Researcher: The surface of interest lies on a bacterial toxin, where the end of a helix runs into a loop, with strands and further loops alongside. The binder is a nanobody, and both chains are numbered sequentially, without an antibody numbering scheme.

The target, possibly a single domain of the toxin, is: MTKQMINYVTVPEFDKDFKTLSKKFRTLEKDFGHMKKYTIETFYEKGVPTTAFVPIEGFCGENYTSNKMRKFSCQSLKGRGSASGIRVIFIWEEETRKITFIEIYFKADQANENKERLQKFIKENFG

The starting nanobody is: QVQLQESGGGLVQAGGSLRLSCAASGTILSKYANGWYRQAPGKERELVAGINSYDYTVYADSVKGRFTISRDNAKNTVYLQMNSLKPEDTAVYYCAVGPEAGILHPLYYHYWGQGTQVTVSS

Predicted starting complex, target first:
């Protein structure tokens, strides 16, 4: 059970989301890097259980899990800690150890994830 | 084909002990997360204990200090030792197997056993 590196990719829609939110939250790129290292990698590479993200019902299969990260620390949202309101949607693929970032949004701007993005990605990649 | 078979349930007096076993075929338990869930009538299925491929364990607050999850890799079997049983532990107990590190949420678990009844009398 040695560590295995995670292959991170994004969809173009995520890149647009990220650029837009970075204009509002200037620390977002640094915060996102910290989230990958201390939350995602701690969970998938080191096996440490976490409550920072949960699977999304209806968007999971045998070899992939769609997740919603609800505990994201954003330094630009000082005083909120992990309850910043930033949400990250990602898909984990078990066999390839790949994470695809689908969407990032601020809860005050958007109540819930865009499920059509998830449906499209799943259909195109997992059939 | 993954198959999970629970055993060891039954009727026991409050304060007593039981050991549940889950024998697996078609998979290697030590490569994945192994979980014990329980469901009482009219309630949602809840996590009791989990162990992942890195040997991290988690327990529901209601069972901490009383229940112990363990695994015998040579027998490809996961166990739940249940001590100091209480009537509120009465439920059907399910063994489940999921992705390598995902032990906290039932949607992480892809394969489930049939369940074994545990009944704790006052």
């Amino acid at each position: 059970m040695t560590k295995q590196m995670i292959n991170y990719v994004t969809v173009p829609e995520f890149d647009k989301d990220f650029k837009t939110l970075s204009k509002k939250f200037r620390t977002l790129e640094k915060d996102f890097g910290h989230m990958k290292k201390y939350t995602i990698e701690t969970f998938y590479e080191k096996g440490v259980p976490t409550t920072a993200f949960v699977p999304i019902e209806g968007f999971c299969g045998e070899n992939y899990t769609s997740n919603k990260m609800r505990k994201f620390s954003c330094q630009s949202l000082k005083g909120r800690g992990s309850a910043s309101g930033i949400r990250v949607i990602f898909i984990w693929e078990e066999e390839t150890r790949k994470i695809t970032f689908i969407e990032i949004y601020f809860k005050a701007d958007q109540a819930n994830e865009n499920k059509e993005r998830l449906q499209k990605f799943i259909k195109e990649n997992f059939g | 084909q993954v198959q999970l078979q629970e055993s060891g349930g039954g009727l026991v007096q409050a304060g007593g002990s039981l050991r549940l076993s889950c024998a697996a075929s078609g998979t290697i338990l030590s490569k994945y997360a192994n979980g014990w869930y329980r469901q009482a009538p009219g309630k949602e299925r809840e996590l009791v204990a989990g162990i992942n491929s890195y040997d991290y364990t988690v327990y529901a607050d209601s069972v901490k200090g009383r229940f112990t999850i363990s695994r015998d890799n040579a027998k490809n079997t996961v166990y739940l030792q249940m001590n100091s049983l209480k009537p509120e532990d009465t439920a059907v107990y399910y063994c489940a197997v999921g992705p390598e590190a995902g032990i906290l949420h039932p949607l992480y678990y892809h394969y489930w056993g049939q369940g074994t009844q545990v009944t704790v009398s006052s």

Modeller: Every structure and every verdict on binding here is computed, not measured. The starting nanobody has no reliable placement on the toxin, so its contacts are unknown. Each step is compared with the parent sequence, meaning the best design so far.

Researcher: What happens on changing the binder's tyrosine 56 to methionine, in its CDR2 loop?

Modeller: Predicted binding is weaker, so the replacement is dropped. A flexible thioether takes the place of an aromatic ring, but neither version docks convincingly, and no contact explains the difference.

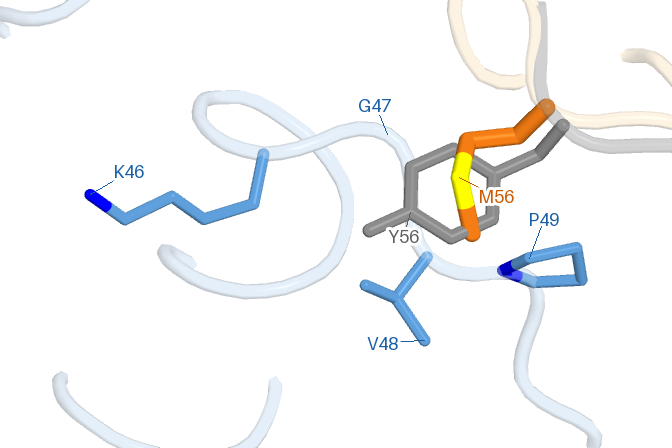
Binder tyrosine 56 to methionine, with the old side chain in gray, the new one in orange, and target Lys46, Gly47, Val48 and Pro49 in blue. In every panel, a dashed line is a polar contact in that particular model; the text goes by what most predictions agree on, which may be fewer bonds.

Researcher: And leucine 107 to phenylalanine, in CDR3?

Modeller: Leu107 has no known partners at this stage. The replacement weakens predicted binding and is set aside. With the placement still uncertain, I cannot say what the larger ring meets.

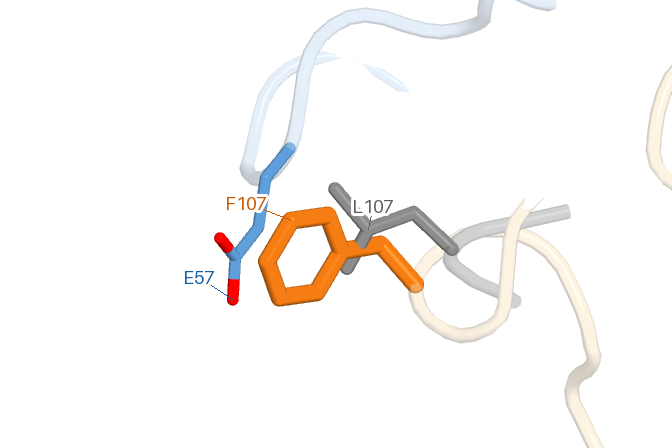
Binder leucine 107 to phenylalanine beside target Glu57, with the old binder overlaid on the new pose.

Researcher: Back in CDR2, what about tyrosine 54 to arginine?

Modeller: The contacts of Tyr54 are also undefined. Binding is predicted to be weaker, and the parent sequence stands. The long, positively charged side chain brings no dependable pose from which to read a cause.

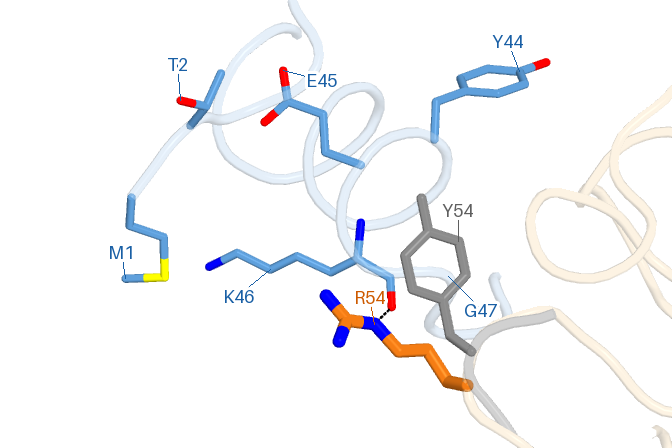
Binder tyrosine 54 to arginine, with target Met1, Thr2 and Tyr44 through Gly47.

Researcher: How does leucine 104 to phenylalanine fare, in CDR3?

Modeller: Again there are no trustworthy contacts to start from. Predicted binding comes out weaker, so Leu104 stays. Extra bulk may be unwelcome here, though the variant's position is too uncertain to show it.

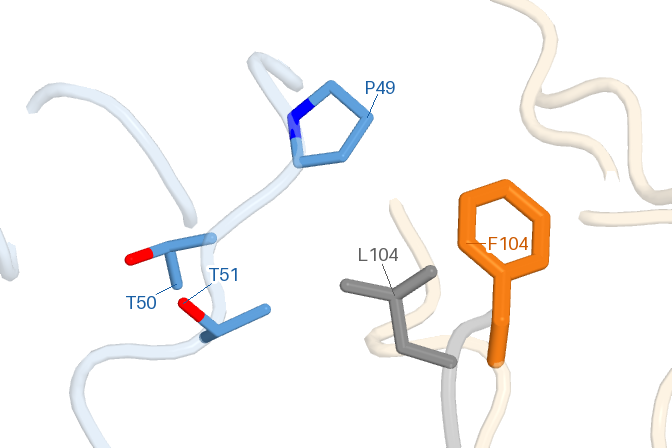
Binder leucine 104 to phenylalanine, with target Pro49, Thr50 and Thr51.

Researcher: What about tyrosine 54 to phenylalanine, still from the unplaced starting design?

Modeller: Predicted binding is stronger, and this becomes the parent sequence. The nanobody now has a credible pose, with Phe54 lying against the target's Lys3, Glu45, Lys46 and Gly47, around the helix end. Only a hydroxyl is removed. Lysine and glutamate have nonpolar stems beneath their charged tips, so a plain ring may rest on them without the cost of burying a polar group.

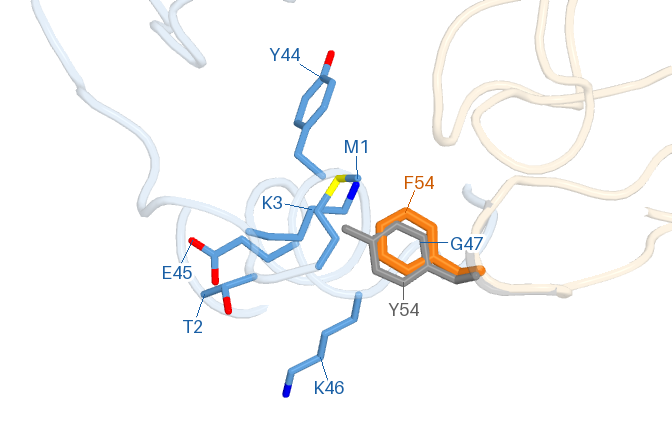
Binder tyrosine 54 to phenylalanine, with target Met1 through Lys3 and Tyr44 through Gly47.

Researcher: In CDR3, what does isoleucine 103 to tyrosine do?

Modeller: Ile103 only grazes the target's Pro49. With tyrosine, predicted binding is weaker, and isoleucine is retained. The pose becomes uncertain, perhaps because the larger side chain disturbs the loop, but so faint a contact explains little.

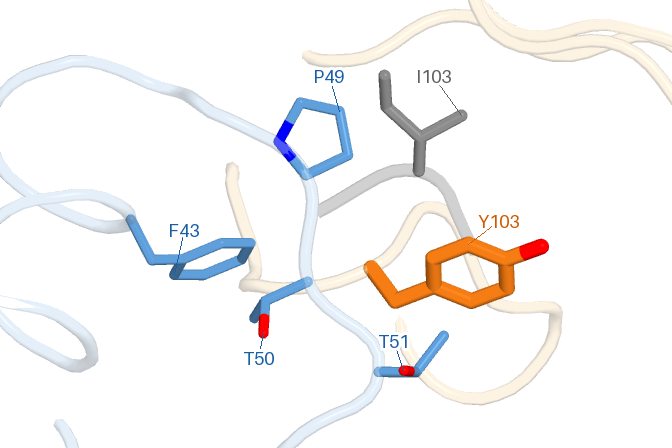
Binder isoleucine 103 to tyrosine, with the variant overlaid on the earlier pose near target Phe43, Pro49, Thr50 and Thr51.

Researcher: And leucine 104 to isoleucine?

Modeller: In the parent sequence, Leu104 rests against Pro49 and Thr50 in the target's loop. Predicted binding is far weaker after this step, which is discarded. No reliable pose remains. The two side chains are equal in size and similarly hydrophobic, so shape is the likely issue: isoleucine branches closer to the backbone and may constrain CDR3 differently.

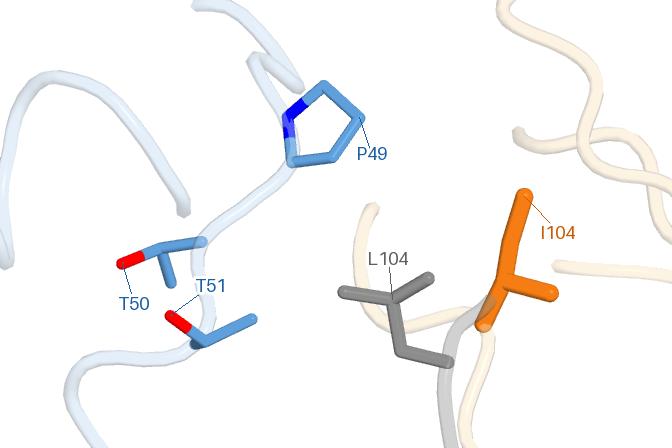
Binder leucine 104 to isoleucine, with target Pro49, Thr50 and Thr51.

Researcher: What comes of glycine 102 to tryptophan, also in CDR3?

Modeller: Gly102 just brushes the target's Phe43. The prediction is for much weaker binding, so glycine stays. The variant cannot be placed with confidence. There may be no room for an indole, or the loop may need backbone angles that glycine adopts most easily.

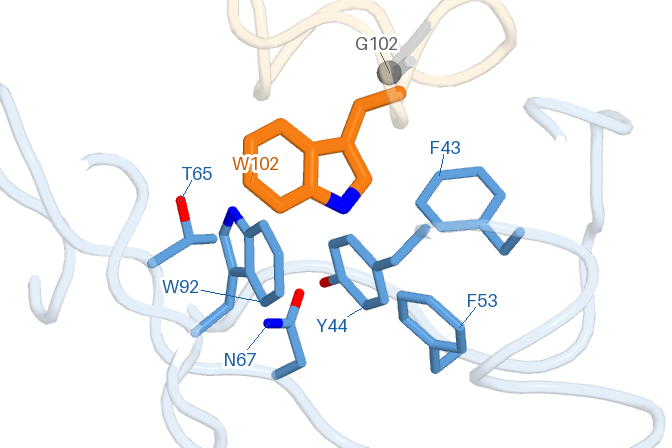
Binder glycine 102 to tryptophan, with target Phe43, Tyr44, Phe53, Thr65, Asn67 and Trp92.

Researcher: Suppose the binder's phenylalanine 54 goes to glutamine?

Modeller: That removes the ring lying on target Lys3 and Glu45 through Gly47. Predicted binding becomes far weaker, and Phe54 is kept. Glutamine leaves the docking unresolved, plausibly because a flexible polar amide cannot supply a broad nonpolar face.

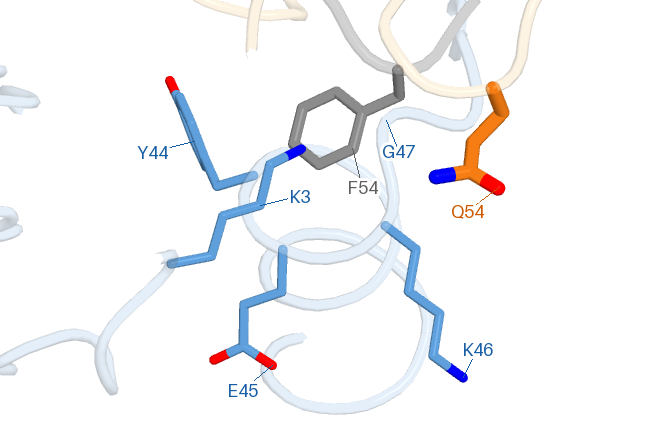
Binder phenylalanine 54 to glutamine, with target Lys3 and Tyr44 through Gly47.

Researcher: What about tyrosine 56 to tryptophan, nearby in CDR2?

Modeller: Tyr56 now lies along the target's Gly47, Val48 and Pro49. Tryptophan gives weaker predicted binding and is not carried forward. Its pose is unreliable, so I can only infer that the larger ring system fits this stretch of loop less well.

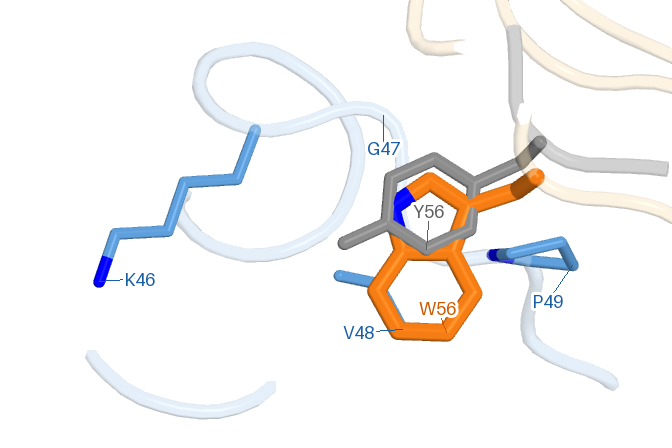
Binder tyrosine 56 to tryptophan, with target Lys46, Gly47, Val48 and Pro49.

Researcher: And phenylalanine 54 to lysine? The ring's partners on the target are Lys3, Glu45, Lys46 and Gly47.

Modeller: Binding is predicted to be far weaker, leaving the parent sequence as it is. There is no dependable pose. Lysine could in principle pair with Glu45, but it would also bring positive charge near the target's lysines. Taken with arginine, glutamine and tyrosine, it suggests that this site prefers a side chain without a polar tip.

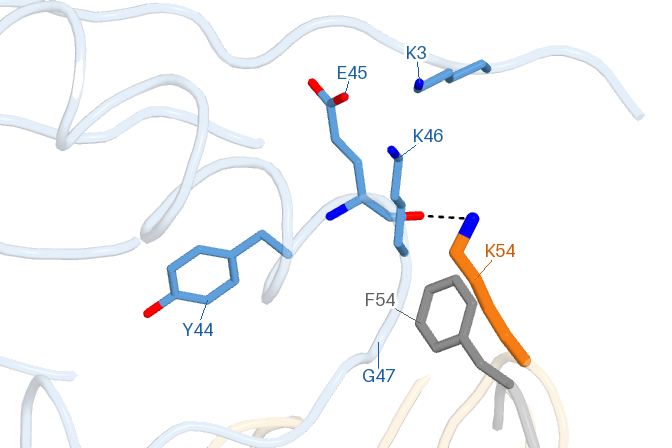
Binder phenylalanine 54 to lysine, with target Lys3 and Tyr44 through Gly47.

Researcher: What does proline 99 to threonine do, near the start of CDR3?

Modeller: Pro99 makes only glancing contact with the target's Glu94. Predicted binding is far stronger, and Thr99 joins the parent sequence. Threonine touches Glu94 just as lightly, so its own contacts do not explain the gain. Elsewhere, binder Tyr108 settles against target Phe43, while binder Leu104 eases away from target Pro49. Removing proline's backbone constraint may let the loop seat itself differently.

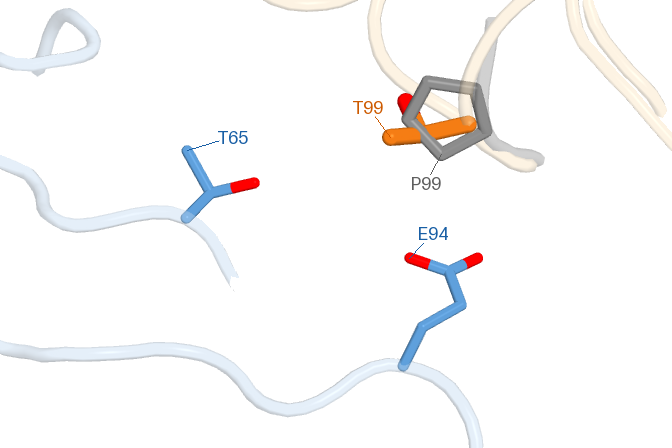
Binder proline 99 to threonine, with target Thr65 and Glu94.

Researcher: With that in place, how does leucine 104 to asparagine fare?

Modeller: Leu104 now only skims the target's Pro49, Thr50 and Thr51. The replacement makes predicted binding weaker and is dropped. Asn104 keeps just a light touch on Thr50, although binder Thr99 presses closer to target Glu94. Since phenylalanine and isoleucine also do worse, leucine's particular shape and nonpolar character both seem to matter.

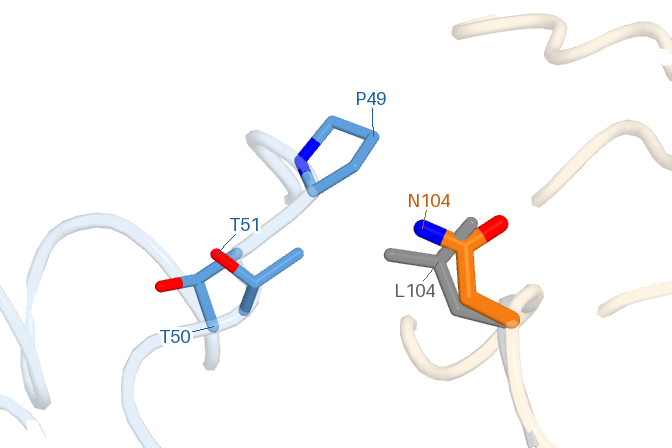
Binder leucine 104 to asparagine, with target Pro49, Thr50 and Thr51.

Researcher: And alanine 101 to valine, in the same loop?

Modeller: Ala101 sits against Phe43 in the target's helix. This step strengthens predicted binding, so Val101 is carried forward. Valine keeps the Phe43 contact and also reaches target Gly47, while binder Tyr108 gives up its packing against Phe43. The added methyl groups probably fill nonpolar space at the helix end.

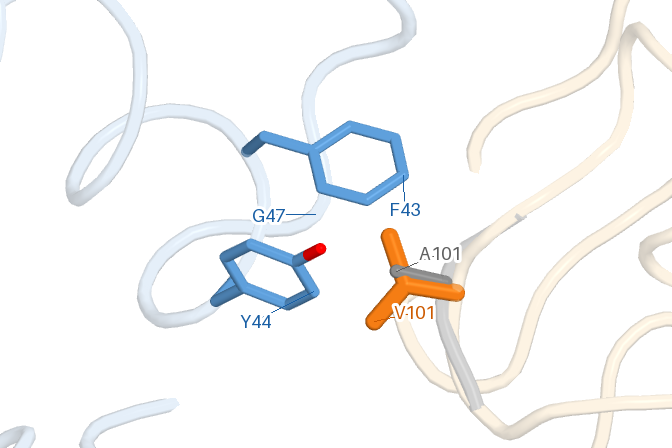
Binder alanine 101 to valine, with target Phe43, Tyr44 and Gly47.

Researcher: What does tyrosine 56 to methionine do in this parent sequence?

Modeller: Tyr56 still covers the target's Gly47, Val48 and Pro49. Predicted binding is essentially unchanged, and tyrosine stays. Met56 holds on to Val48 and Pro49 but loses Gly47, while binder Thr99 gains packing against target Glu94. The same replacement is unfavorable in the starting design, so methionine may be an adequate substitute only when the rest of the interface is better supported.

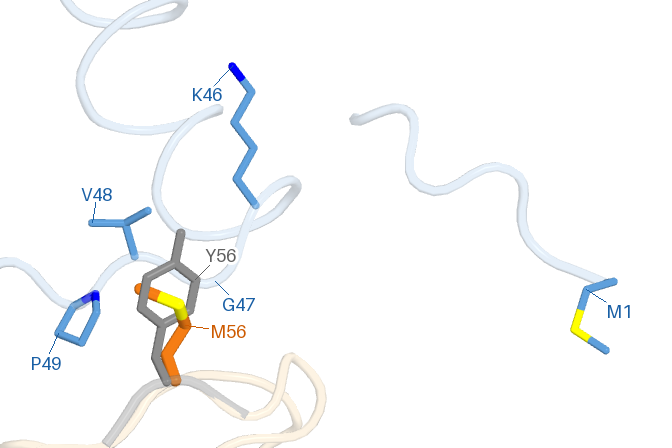
Binder tyrosine 56 to methionine, with target Met1 and Lys46 through Pro49.

Researcher: Which design is best overall?

Modeller: The one combining tyrosine 54 to phenylalanine, proline 99 to threonine and alanine 101 to valine. Its predicted binding is far stronger than that of the starting nanobody, and its interface is modelled with confidence.

Its sequence is: QVQLQESGGGLVQAGGSLRLSCAASGTILSKYANGWYRQAPGKERELVAGINSFDYTVYADSVKGRFTISRDNAKNTVYLQMNSLKPEDTAVYYCAVGTEVGILHPLYYHYWGQGTQVTVSS

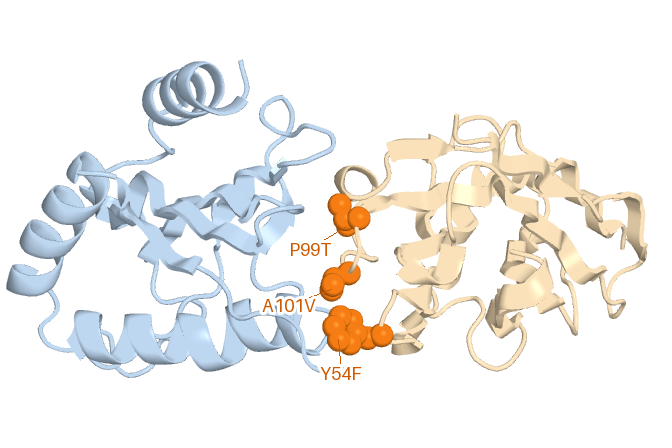
The whole final complex, with the target in pale blue, the binder in pale orange and the side chains that differ from the start as orange spheres.

Researcher: So what does this target want from a binder?

Modeller: The predictions favor close, largely nonpolar packing around the helix end and the loop after it. In CDR2, Phe54 covers the target's Met1, Lys3 and Glu45 through Gly47. Binder Tyr56 follows the target's loop from Gly47 to Pro49, binder Val58 also meets Pro49, and binder Asn52 hydrogen bonds to the backbone of Gly47.

In CDR3, a compact hydrophobic side chain, Val101, suits target Phe43 and Gly47. Further along, the binder's His105, Leu107 and Tyr108 gather around target Pro55, with His105 also reaching target Val54 and Leu107 reaching target Glu57. Binder Glu100 forms salt bridges with target Lys3 and Arg97, plus a backbone hydrogen bond to target Glu94, whose like charge nearby may carry a cost. The target's Glu62 takes packing from binder His110 and a hydrogen bond from binder Tyr111. No step tests these salt bridges and hydrogen bonds directly, so their value is inferred from the modelled structure.

The predictions also favor threonine over proline at binder position 99, and keeping leucine at 104. They disfavor polar or charged side chains at 54, tryptophan at 56, and the bulky aromatic replacements tried at 102, 103, 104 and 107.